Student: The target is the DUF2442 domain-containing protein from Methylococcales, and the binder is a nanobody. Both chains are numbered straight through from their first residue.
Target sequence: MRTATTTETHQALGIIPSAPWRVLNIKIEPCHRLQVTFMDGSTGWVDLSQWLRSGRIDGSIFEALREEDFFRLAAVELGVITWPNGADLSPDAMYDALQQSAEWKPS
Starting nanobody: EVQLVESGGGQVETGGSLRLSCQASGSIEIFEAFAWFRQRPGKEREFVATIDNEDGKTTYGSSVKGRFTISRDNAKSTVYLQMNSLKPEDTAVYYCYAPGSSSRSWGQGTQVTVSS

Predicted structure:
């Protein structure tokens, strides 16, 4: 569920971004977690620990993210969370999930 | 926007040492970490070393651990990579990288060539 406070504050100020799902900034947390802020000011947490431990990503570009020291090298580029090896997270799927819950924990 | 400029590359014999520098155009304290990557001929860019800006923790790629040391000097806005006991397989373009909460920066790279 979308946080009503953040979205309503932007609407009350008359500022509604054209691409609210774009990532504004991130904060790296231990244990494969990220705090994400979107262009509309909404926030949430992303926990990739379960997905990264799964066998589904074996052999993929995401394998490197299992190492915490590599994971923490995430950055935002053009509204997208990216890692130095080219891995990225779809902002659309993440935004949609975080409008419904304070935390997104893909499996 | 912060720009990163590498220097200190060059040619050195096997067993030799080089120190690479990465000069930032602003304060490096605003970045969460700094890292060095390298790209060997015909290979993908690979991780070399990282230093955390808060606690100073360093981590190294397995092929360079024990031979390379990453460090920083905040007063000079500079990150270093000390490379000792160099091998021909260390020949690569070395890149400085700074992740950020809302942006990121790569340097243009500096060539290191280790001759046998």
């Amino acid at each position: 569920m979308r946080t009503a406070t953040t979205t309503e504050t932007h609407q009350a100020l008359g500022i509604i971004p054209s691409a609210p799902w774009r990532v504004l900034n991130i904060k790296i947390e231990p244990c494969h977690r990220l705090q994400v802020t979107f262009m509309d000011g909404s926030t949430g947490w992303v926990d990739l620990s379960q997905w990264l431990r799964s066998g589904r990503i074996d052999g993929s570009i995401f394998e490197a993210l299992r190492e915490e020291d590599f994971f923490r090298l995430a950055a935002v580029e053009l509204g997208v969370i990216t890692w130095p090896n080219g891995a990225d997270l779809s902002p659309d799927a993440m935004y949609d999930a975080l409008q419904q819950s304070a935390e997104w924990k893909p499996s | 926007e912060v720009q990163l400029v590498e220097s200190g590359g060059g040619q050195v014999e096997t067993g030799g040492s080089l120190r690479l520098s990465c000069q930032a155009s602003g304060s490096i304290e605003i970045f969460e970490a700094f890292a060095w990557f390298r790209q060997r001929p015909g290979k993908e860019r690979e991780f070399v070393a990282t230093i955390d800006n808060e606690d100073g923790k360093t981590t190294y790629g397995s092929s360079v651990k024990g031979r390379f040391t990453i460090s920083r000097d905040n007063a000079k806005s500079t990150v270093y990579l000390q490379m000792n006991s160099l091998k021909p397989e260390d020949t690569a373009v070395y890149y400085c990288y700074a992740p950020g909460s809302s942006s990121r920066s790569w340097g243009q790279g500096t060539q290191v060539t280790v001759s046998s």

Tutor: Every structure and every verdict on binding here comes from computed models; nothing has been measured at the bench.

Student: The first step makes three swaps: p.Thr59His in CDR2, and p.Tyr97Ile and p.Pro99Tyr in CDR3. The parent sequence has no reliable predicted pose, so I can't say what the old residues touch. Do these swaps hurt or help the predicted binding?

Tutor: They hurt, by prediction, so the parent sequence stays as it is. The variant has no trustworthy pose either, which leaves no contacts to explain the result. With three swaps made together, none can be singled out.

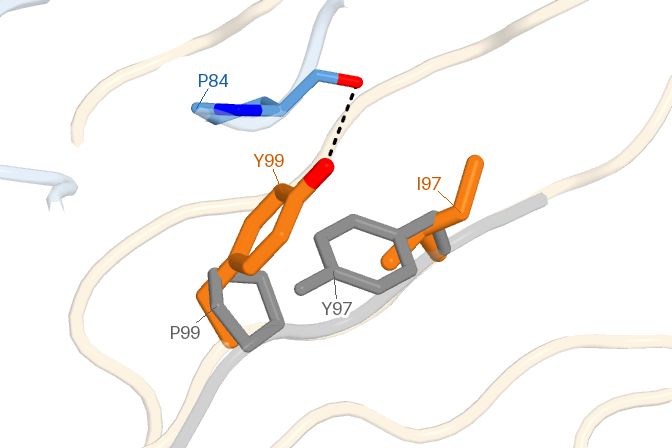
Close-up of p.Pro99Tyr and p.Tyr97Ile, with the old binder laid onto the new pose: old side chains gray, new ones orange, and the target's Pro84 blue. Only one of the repeated predictions is pictured each time, with dashes for its possible hydrogen bonds; only those that persist from model to model count as bonds in the text.

Student: Next is a single swap in CDR1, p.Ala33Thr, which trades a methyl group for a slightly larger, polar side chain. The old contacts are still unknown. Is it an upgrade or a downgrade?

Tutor: Neither; it is predicted to be a sideways move, and it isn't carried forward. The model still can't place the binder with confidence, so the contacts give no reason.

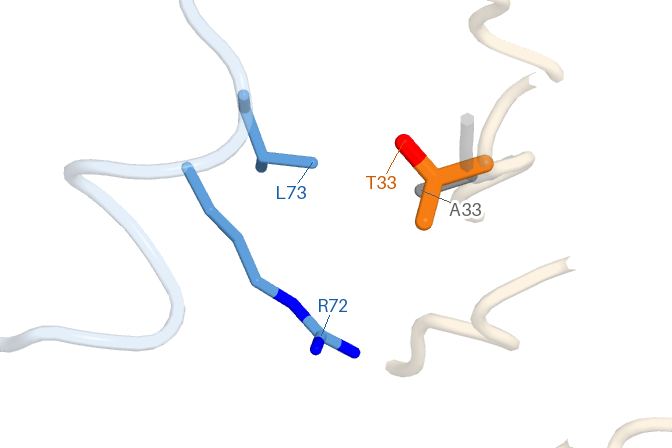
Close-up of p.Ala33Thr, with the target's Arg72 and Leu73 drawn.

Student: Now p.Gly100Thr alone, in the middle of CDR3. Glycine has no side chain, and its surroundings in the complex are unclear. True or false: this variant is predicted to bind less tightly than the parent sequence?

Tutor: False; it is predicted to bind far more tightly, and it becomes the new parent sequence. A confident pose now appears, yet Thr100 itself only grazes the target's Ala74 and Ala75. The gain may come from threonine making the loop less flexible than glycine does, but that is an inference.

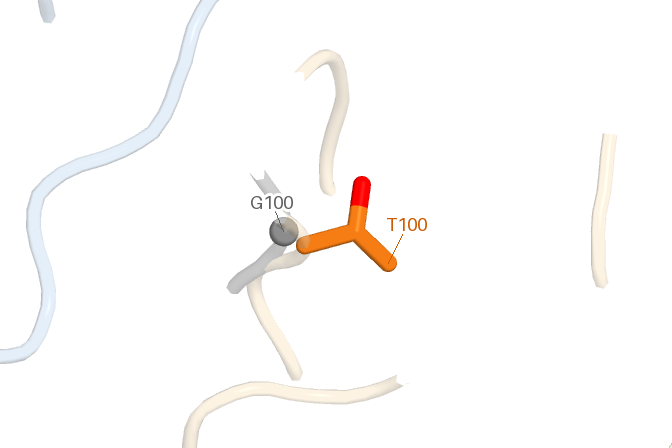
Close-up of p.Gly100Thr; no target residue lies close enough to be drawn.

Student: With a pose to read, I can describe what each swap replaces. This step pairs p.Tyr97Trp with p.Arg104Met, both in CDR3. Tyr97's side chain hydrogen-bonds to the backbone of the target's Leu73 and rests against Leu73 and Pro84. Arg104 forms a salt bridge with the target's Glu77 and lies against Ala75 and Glu77. Does the pair hurt or help?

Tutor: It hurts badly in the predictions, and the parent sequence is kept. The confident pose disappears, so there are no new contacts to compare. One likely factor is that methionine has no charge to offer Glu77, though the pair can't be separated.

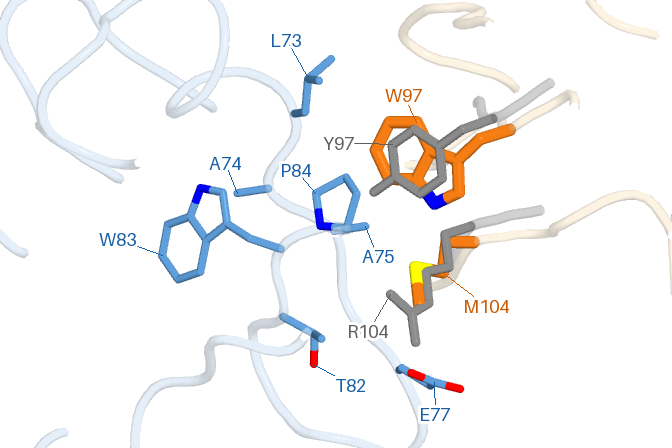
Close-up of p.Arg104Met and p.Tyr97Trp, with the target's Leu73, Ala74, Ala75, Glu77, Thr82, Trp83 and Pro84 drawn.

Student: The next step joins p.Thr59Ile in CDR2 to p.Ser102Lys in CDR3. Thr59 hydrogen-bonds to the target's Asp69 and sits against it, while Ser102 nestles against Asn25. Upgrade or downgrade?

Tutor: A steep downgrade, as modelled, so neither swap is kept. Again the binder can't be placed reliably. Isoleucine can't hydrogen-bond through its side chain, and lysine is much bulkier than serine; either change could contribute.

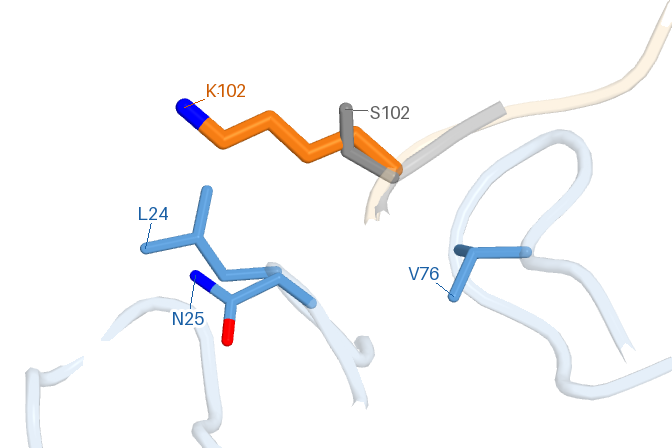
Close-up of p.Ser102Lys, with the target's Leu24, Asn25 and Val76 drawn.

Student: Here are three CDR3 swaps: p.Tyr97Trp again, with p.Ser102Arg and p.Ser103Thr. Tyr97 holds the Leu73 backbone and leans on Leu73 and Pro84, Ser102 lies against Asn25, and Ser103 lightly brushes Ala75 and Val76. True or false: the variant is predicted to bind less tightly than the parent sequence?

Tutor: True; it is predicted to bind far less tightly, and the parent sequence is unchanged. No dependable pose remains. Tryptophan and arginine are both larger than what they replace, so crowding is a reasonable guess, but the trio doesn't show which swap matters.

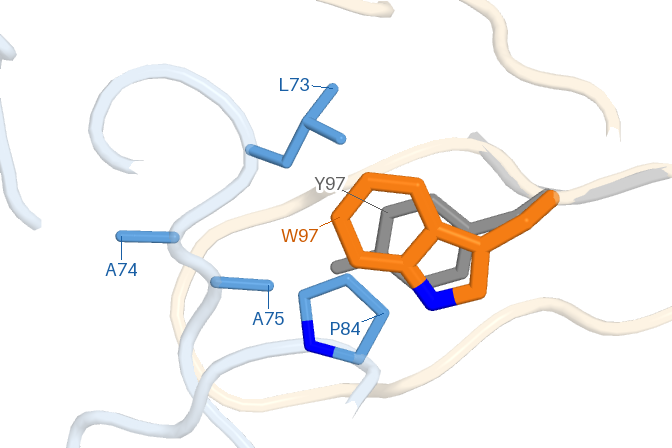
Close-up of p.Tyr97Trp, with the variant laid onto the earlier design's pose and the target's Leu73, Ala74, Ala75 and Pro84 drawn.

Student: This step combines p.Lys57Arg in CDR2 with p.Pro99Ser and p.Ser101Ala in CDR3. Lys57 forms a salt bridge with the target's Asp69, Pro99 rests on Leu73 and Ala75, and Ser101 makes a backbone-to-backbone hydrogen bond with Ile26. Hurt or help?

Tutor: The predictions say it hurts a great deal, and the parent sequence stands. The pose is lost. Arginine keeps lysine's positive charge, so p.Pro99Ser looks the more likely problem: it puts a small polar group where proline met Leu73 and Ala75. That remains an inference from a mixed step.

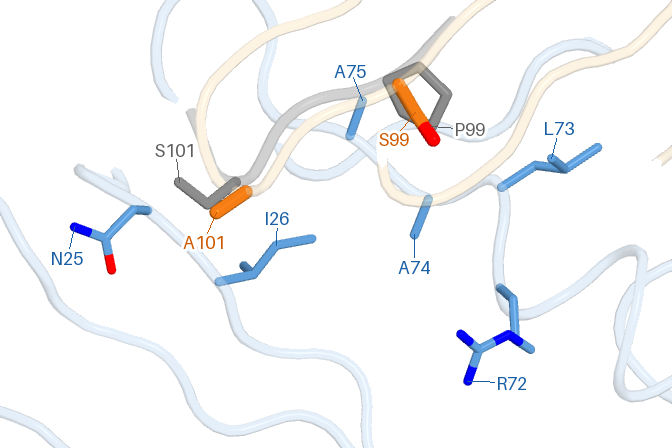
Close-up of p.Pro99Ser and p.Ser101Ala, with the target's Asn25, Ile26, Arg72, Leu73, Ala74 and Ala75 drawn.

Student: Two CDR3 swaps now, p.Tyr97Ser and p.Ser101Lys. The old Tyr97 reaches the Leu73 backbone and covers Leu73 and Pro84; the old Ser101 bonds to Ile26 through its backbone. Is the variant an upgrade or a downgrade?

Tutor: A large downgrade by prediction, and it is set aside. The model gives no firm pose for it. Serine keeps a hydroxyl but lacks tyrosine's ring and reach, which may matter here, although Lys101 could share the blame.

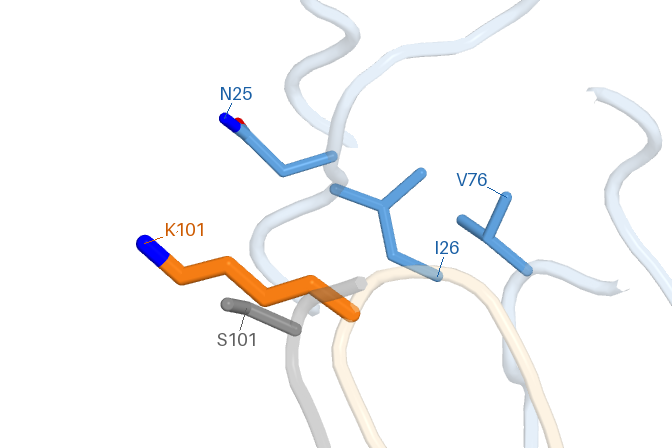
Close-up of p.Ser101Lys, with the variant laid onto the earlier design's pose and the target's Asn25, Ile26 and Val76 drawn.

Student: Next come p.Asp52Thr and p.Thr59Lys in CDR2, with p.Ser103Ile in CDR3. Asp52 forms a salt bridge with the target's Arg72, Thr59 hydrogen-bonds to Asp69, and Ser103 skims Ala75 and Val76. True or false: this one is predicted to bind less tightly than the parent sequence?

Tutor: True; weaker binding is predicted, so the parent sequence holds. This time the pose survives. Thr52 still touches Arg72 but without a salt bridge, Lys59 forms a new one with Asp69, and Ile103 reaches Leu78. Meanwhile Lys57 loses its own bridge to Asp69, Ser101 its bond to Ile26, and Arg104 its contact with Ala75. The new contacts seem to cost established ones, but no single swap can be blamed.

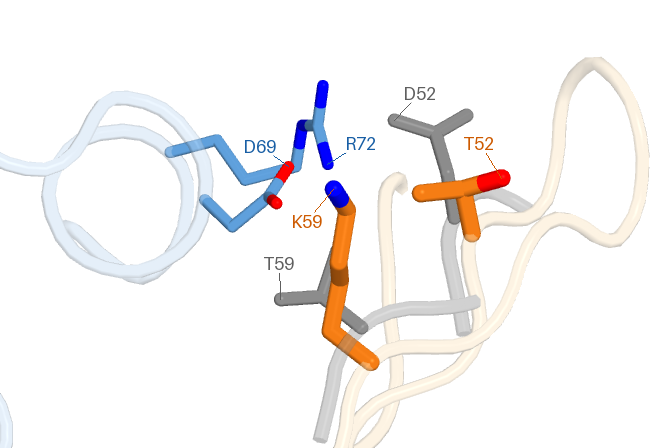
Close-up of p.Thr59Lys and p.Asp52Thr, with the target's Asp69 and Arg72 drawn.

Student: This step pairs p.Lys57Tyr in CDR2 with p.Ser103Met in CDR3. Lys57 bridges to Asp69, and Ser103 has only faint contact with Ala75 and Val76. Does it hurt or help?

Tutor: It hurts severely, according to the models, and is not carried forward. The pose becomes unreliable. Tyrosine has no positive charge to pair with Asp69, a plausible reason, though Met103 changes at the same time.

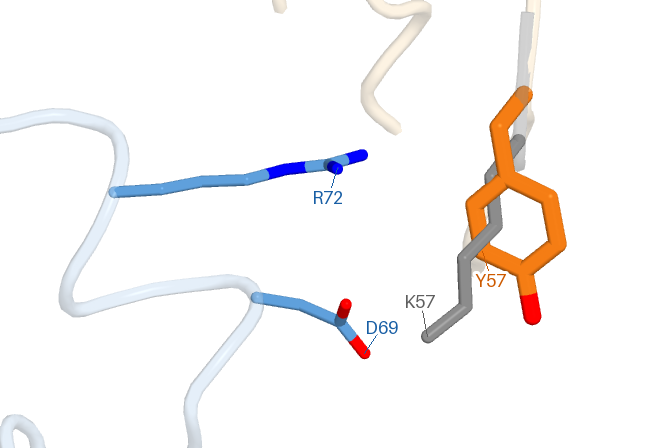
Close-up of p.Lys57Tyr, with the target's Asp69 and Arg72 drawn.

Student: Two CDR2 swaps follow: p.Asp52Phe and p.Lys57Arg. Asp52 has its salt bridge with Arg72, and Lys57 has one with Asp69. Upgrade or downgrade?

Tutor: An upgrade, in the predictions, and both swaps enter the parent sequence. Phe52 lies against Asp69 and Arg72, and Arg57 keeps the bridge to Asp69 despite sitting near the like-charged Arg72. There are losses too: Thr59 gives up its hydrogen bond to Asp69, and Ala35 and Tyr97 no longer rest on Leu73. Perhaps the broad aromatic ring makes up for the lost charge pair, but the two swaps aren't tested apart.

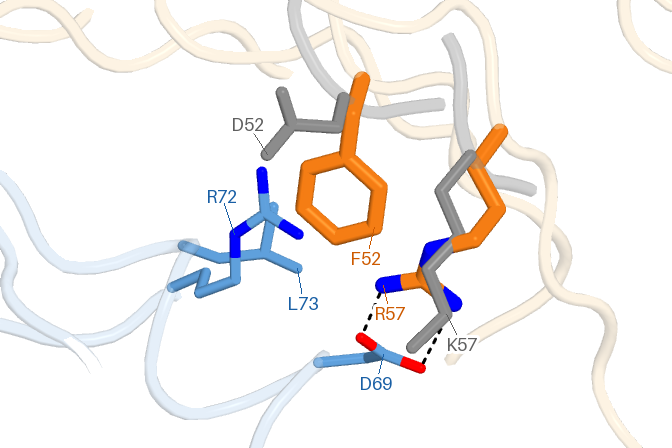
Close-up of p.Asp52Phe and p.Lys57Arg, with the target's Asp69, Arg72 and Leu73 drawn.

Student: Now p.Glu32Asn and p.Phe34Val in CDR1, with p.Asn53Ile in CDR2. None of the old residues has a steady contact with the target. True or false: the variant is predicted to bind less tightly than the parent sequence?

Tutor: False; it is predicted to bind more tightly, and all three swaps are kept. Asn32 just grazes the target's Ile28 and Ala74, while Val34 and Ile53 touch nothing steadily. Contacts this slight don't explain the gain, and it can't be assigned to any one swap.

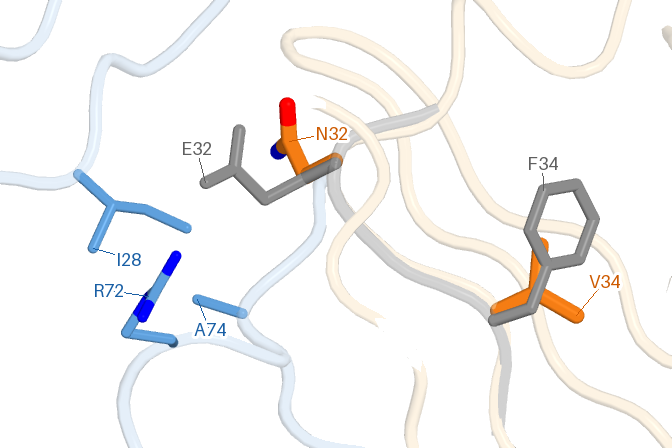
Close-up of p.Glu32Asn and p.Phe34Val, with the target's Ile28, Arg72 and Ala74 drawn.

Student: The next three are p.Phe52Leu in CDR2, and p.Tyr97Leu and p.Ser102Thr in CDR3. Phe52 covers Asp69 and Arg72, Tyr97 holds the Leu73 backbone and leans on Pro84, and Ser102 sits against Asn25. Hurt or help?

Tutor: Hurt, and by a wide margin in the predictions; the parent sequence is retained. The confident pose vanishes. Leucine lacks both the aromatic ring of Phe52 and the hydroxyl of Tyr97, so either loss could contribute.

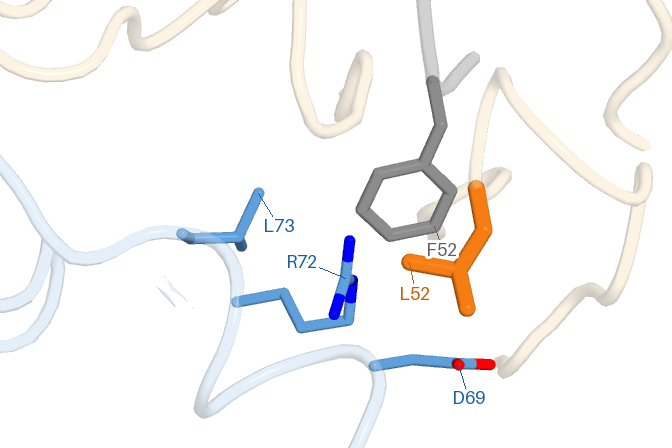
Close-up of p.Phe52Leu, with the target's Asp69, Arg72 and Leu73 drawn.

Student: Here p.Thr50Leu in CDR2 joins p.Ser102Leu in CDR3. Thr50 makes slight contact with Leu73, and Ser102 lies against Asn25. Upgrade or downgrade?

Tutor: A severe downgrade is predicted, so both are dropped. Yet the contacts look richer: Leu50 meets Asp69 and Leu73, Leu102 still meets Asn25, Thr59 regains its hydrogen bond to Asp69, and Tyr97 returns to Leu73. The contacts simply don't explain this result.

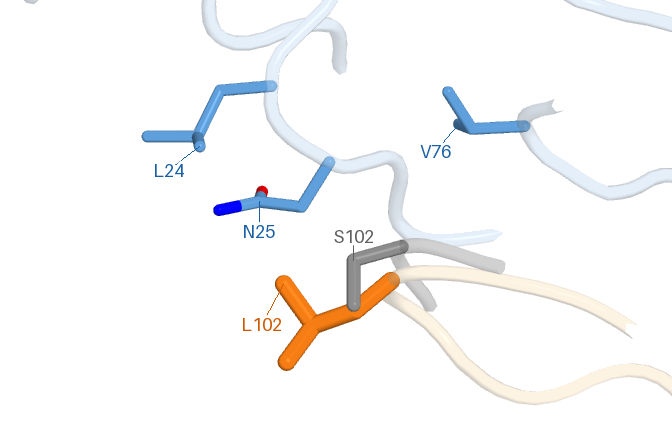
Close-up of p.Ser102Leu, with the target's Leu24, Asn25 and Val76 drawn.

Student: This step makes p.Arg57Gly in CDR2, and p.Ser101Arg and p.Ser103Arg in CDR3. Arg57 bridges to Asp69, Ser101 bonds to Ile26 through its backbone, and Ser103 brushes Ala75 and Val76. True or false: predicted binding is less tight than the parent sequence's?

Tutor: True; the predicted binding is weaker, and the parent sequence doesn't change. Arg101 keeps the backbone bond and adds a hydrogen bond to Asn25, and Arg103 touches about what Ser103 did. Gly57 touches nothing steadily, so the missing charge opposite Asp69 is the likeliest cost, though not an isolated one.

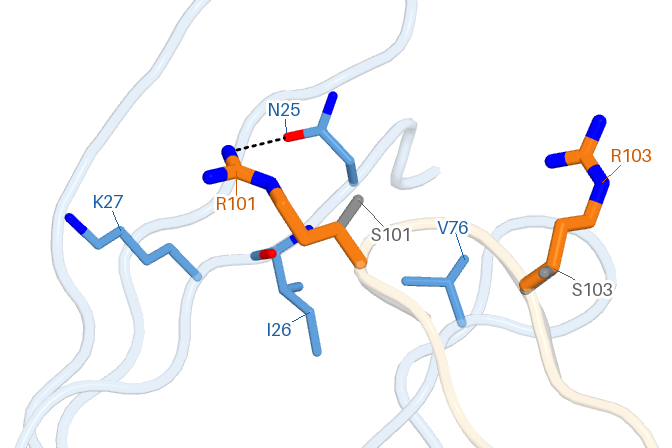
Close-up of p.Ser101Arg and p.Ser103Arg, with the target's Asn25, Ile26, Lys27 and Val76 drawn.

Student: Then p.Pro99Val, alone in CDR3. Pro99 rests on Leu73 and Ala75. Does the swap hurt or help?

Tutor: It hurts, by prediction, and proline stays. Val99 still meets Ala75 but no longer Leu73. Because this swap stands alone, the drop belongs to it, and the lost contact is a likely reason.

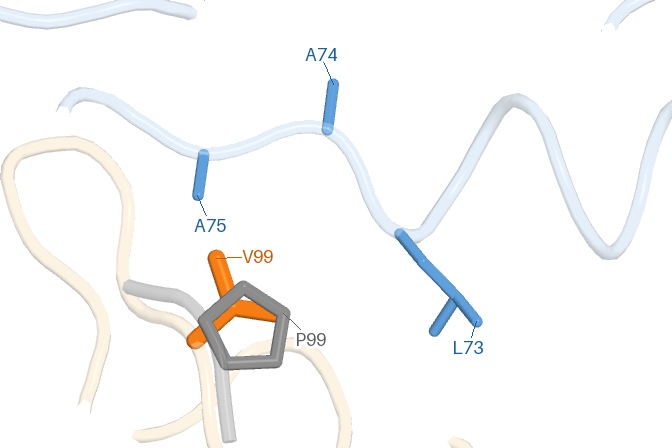
Close-up of p.Pro99Val, with the target's Leu73, Ala74 and Ala75 drawn.

Student: So which sequence ends up best?

Tutor: The parent sequence with p.Glu32Asn, p.Phe34Val, p.Asp52Phe, p.Asn53Ile, p.Lys57Arg and p.Gly100Thr. It is predicted to bind far better than the starting nanobody.
Best design: EVQLVESGGGQVETGGSLRLSCQASGSIEIFNAVAWFRQRPGKEREFVATIFIEDGRTTYGSSVKGRFTISRDNAKSTVYLQMNSLKPEDTAVYYCYAPTSSSRSWGQGTQVTVSS

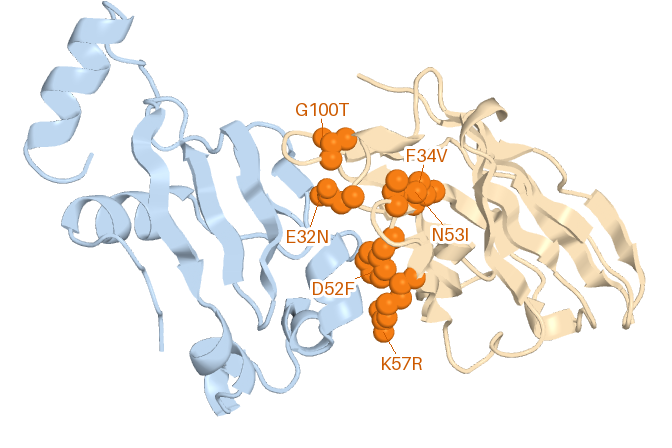
The whole complex, target pale blue and binder pale orange, with the side chains that differ from the start shown as orange spheres.

Student: What does this target want from a binder?

Tutor: The predictions favor a positive charge at 57 facing the target's Asp69: lysine and arginine both serve, while tyrosine and glycine appear only in losing steps. They also favor an aromatic ring at 52 over Asp69 and Arg72, though phenylalanine arrives together with Arg57.

Student: And CDR3?

Tutor: Keep Tyr97, which bonds to the Leu73 backbone and meets Pro84; every step replacing it does worse, always alongside other swaps. Keep Pro99 against Leu73 and Ala75, the position with the clearest evidence. Keep Arg104 for Glu77, and the small Ser102 beside Asn25, with the caution that their replacements are never tested alone. Position 101 works through its backbone, bonding to Ile26, so its side chain may have more freedom. Threonine at 100 is strongly favored over glycine, despite touching little.

Student: What about the rest of the interface?

Tutor: Thr59 rests on Asp69, and two framework residues, Phe37 and Trp106, meet Pro84, with Phe37 also touching Phe70. No step changes those two, so leaving them alone is the cautious choice. Avoid removing the charges that face Asp69 and Glu77, or crowding CDR3 with bulk. And don't judge by contacts alone: p.Thr50Leu with p.Ser102Leu gains contacts and is still predicted to bind far worse.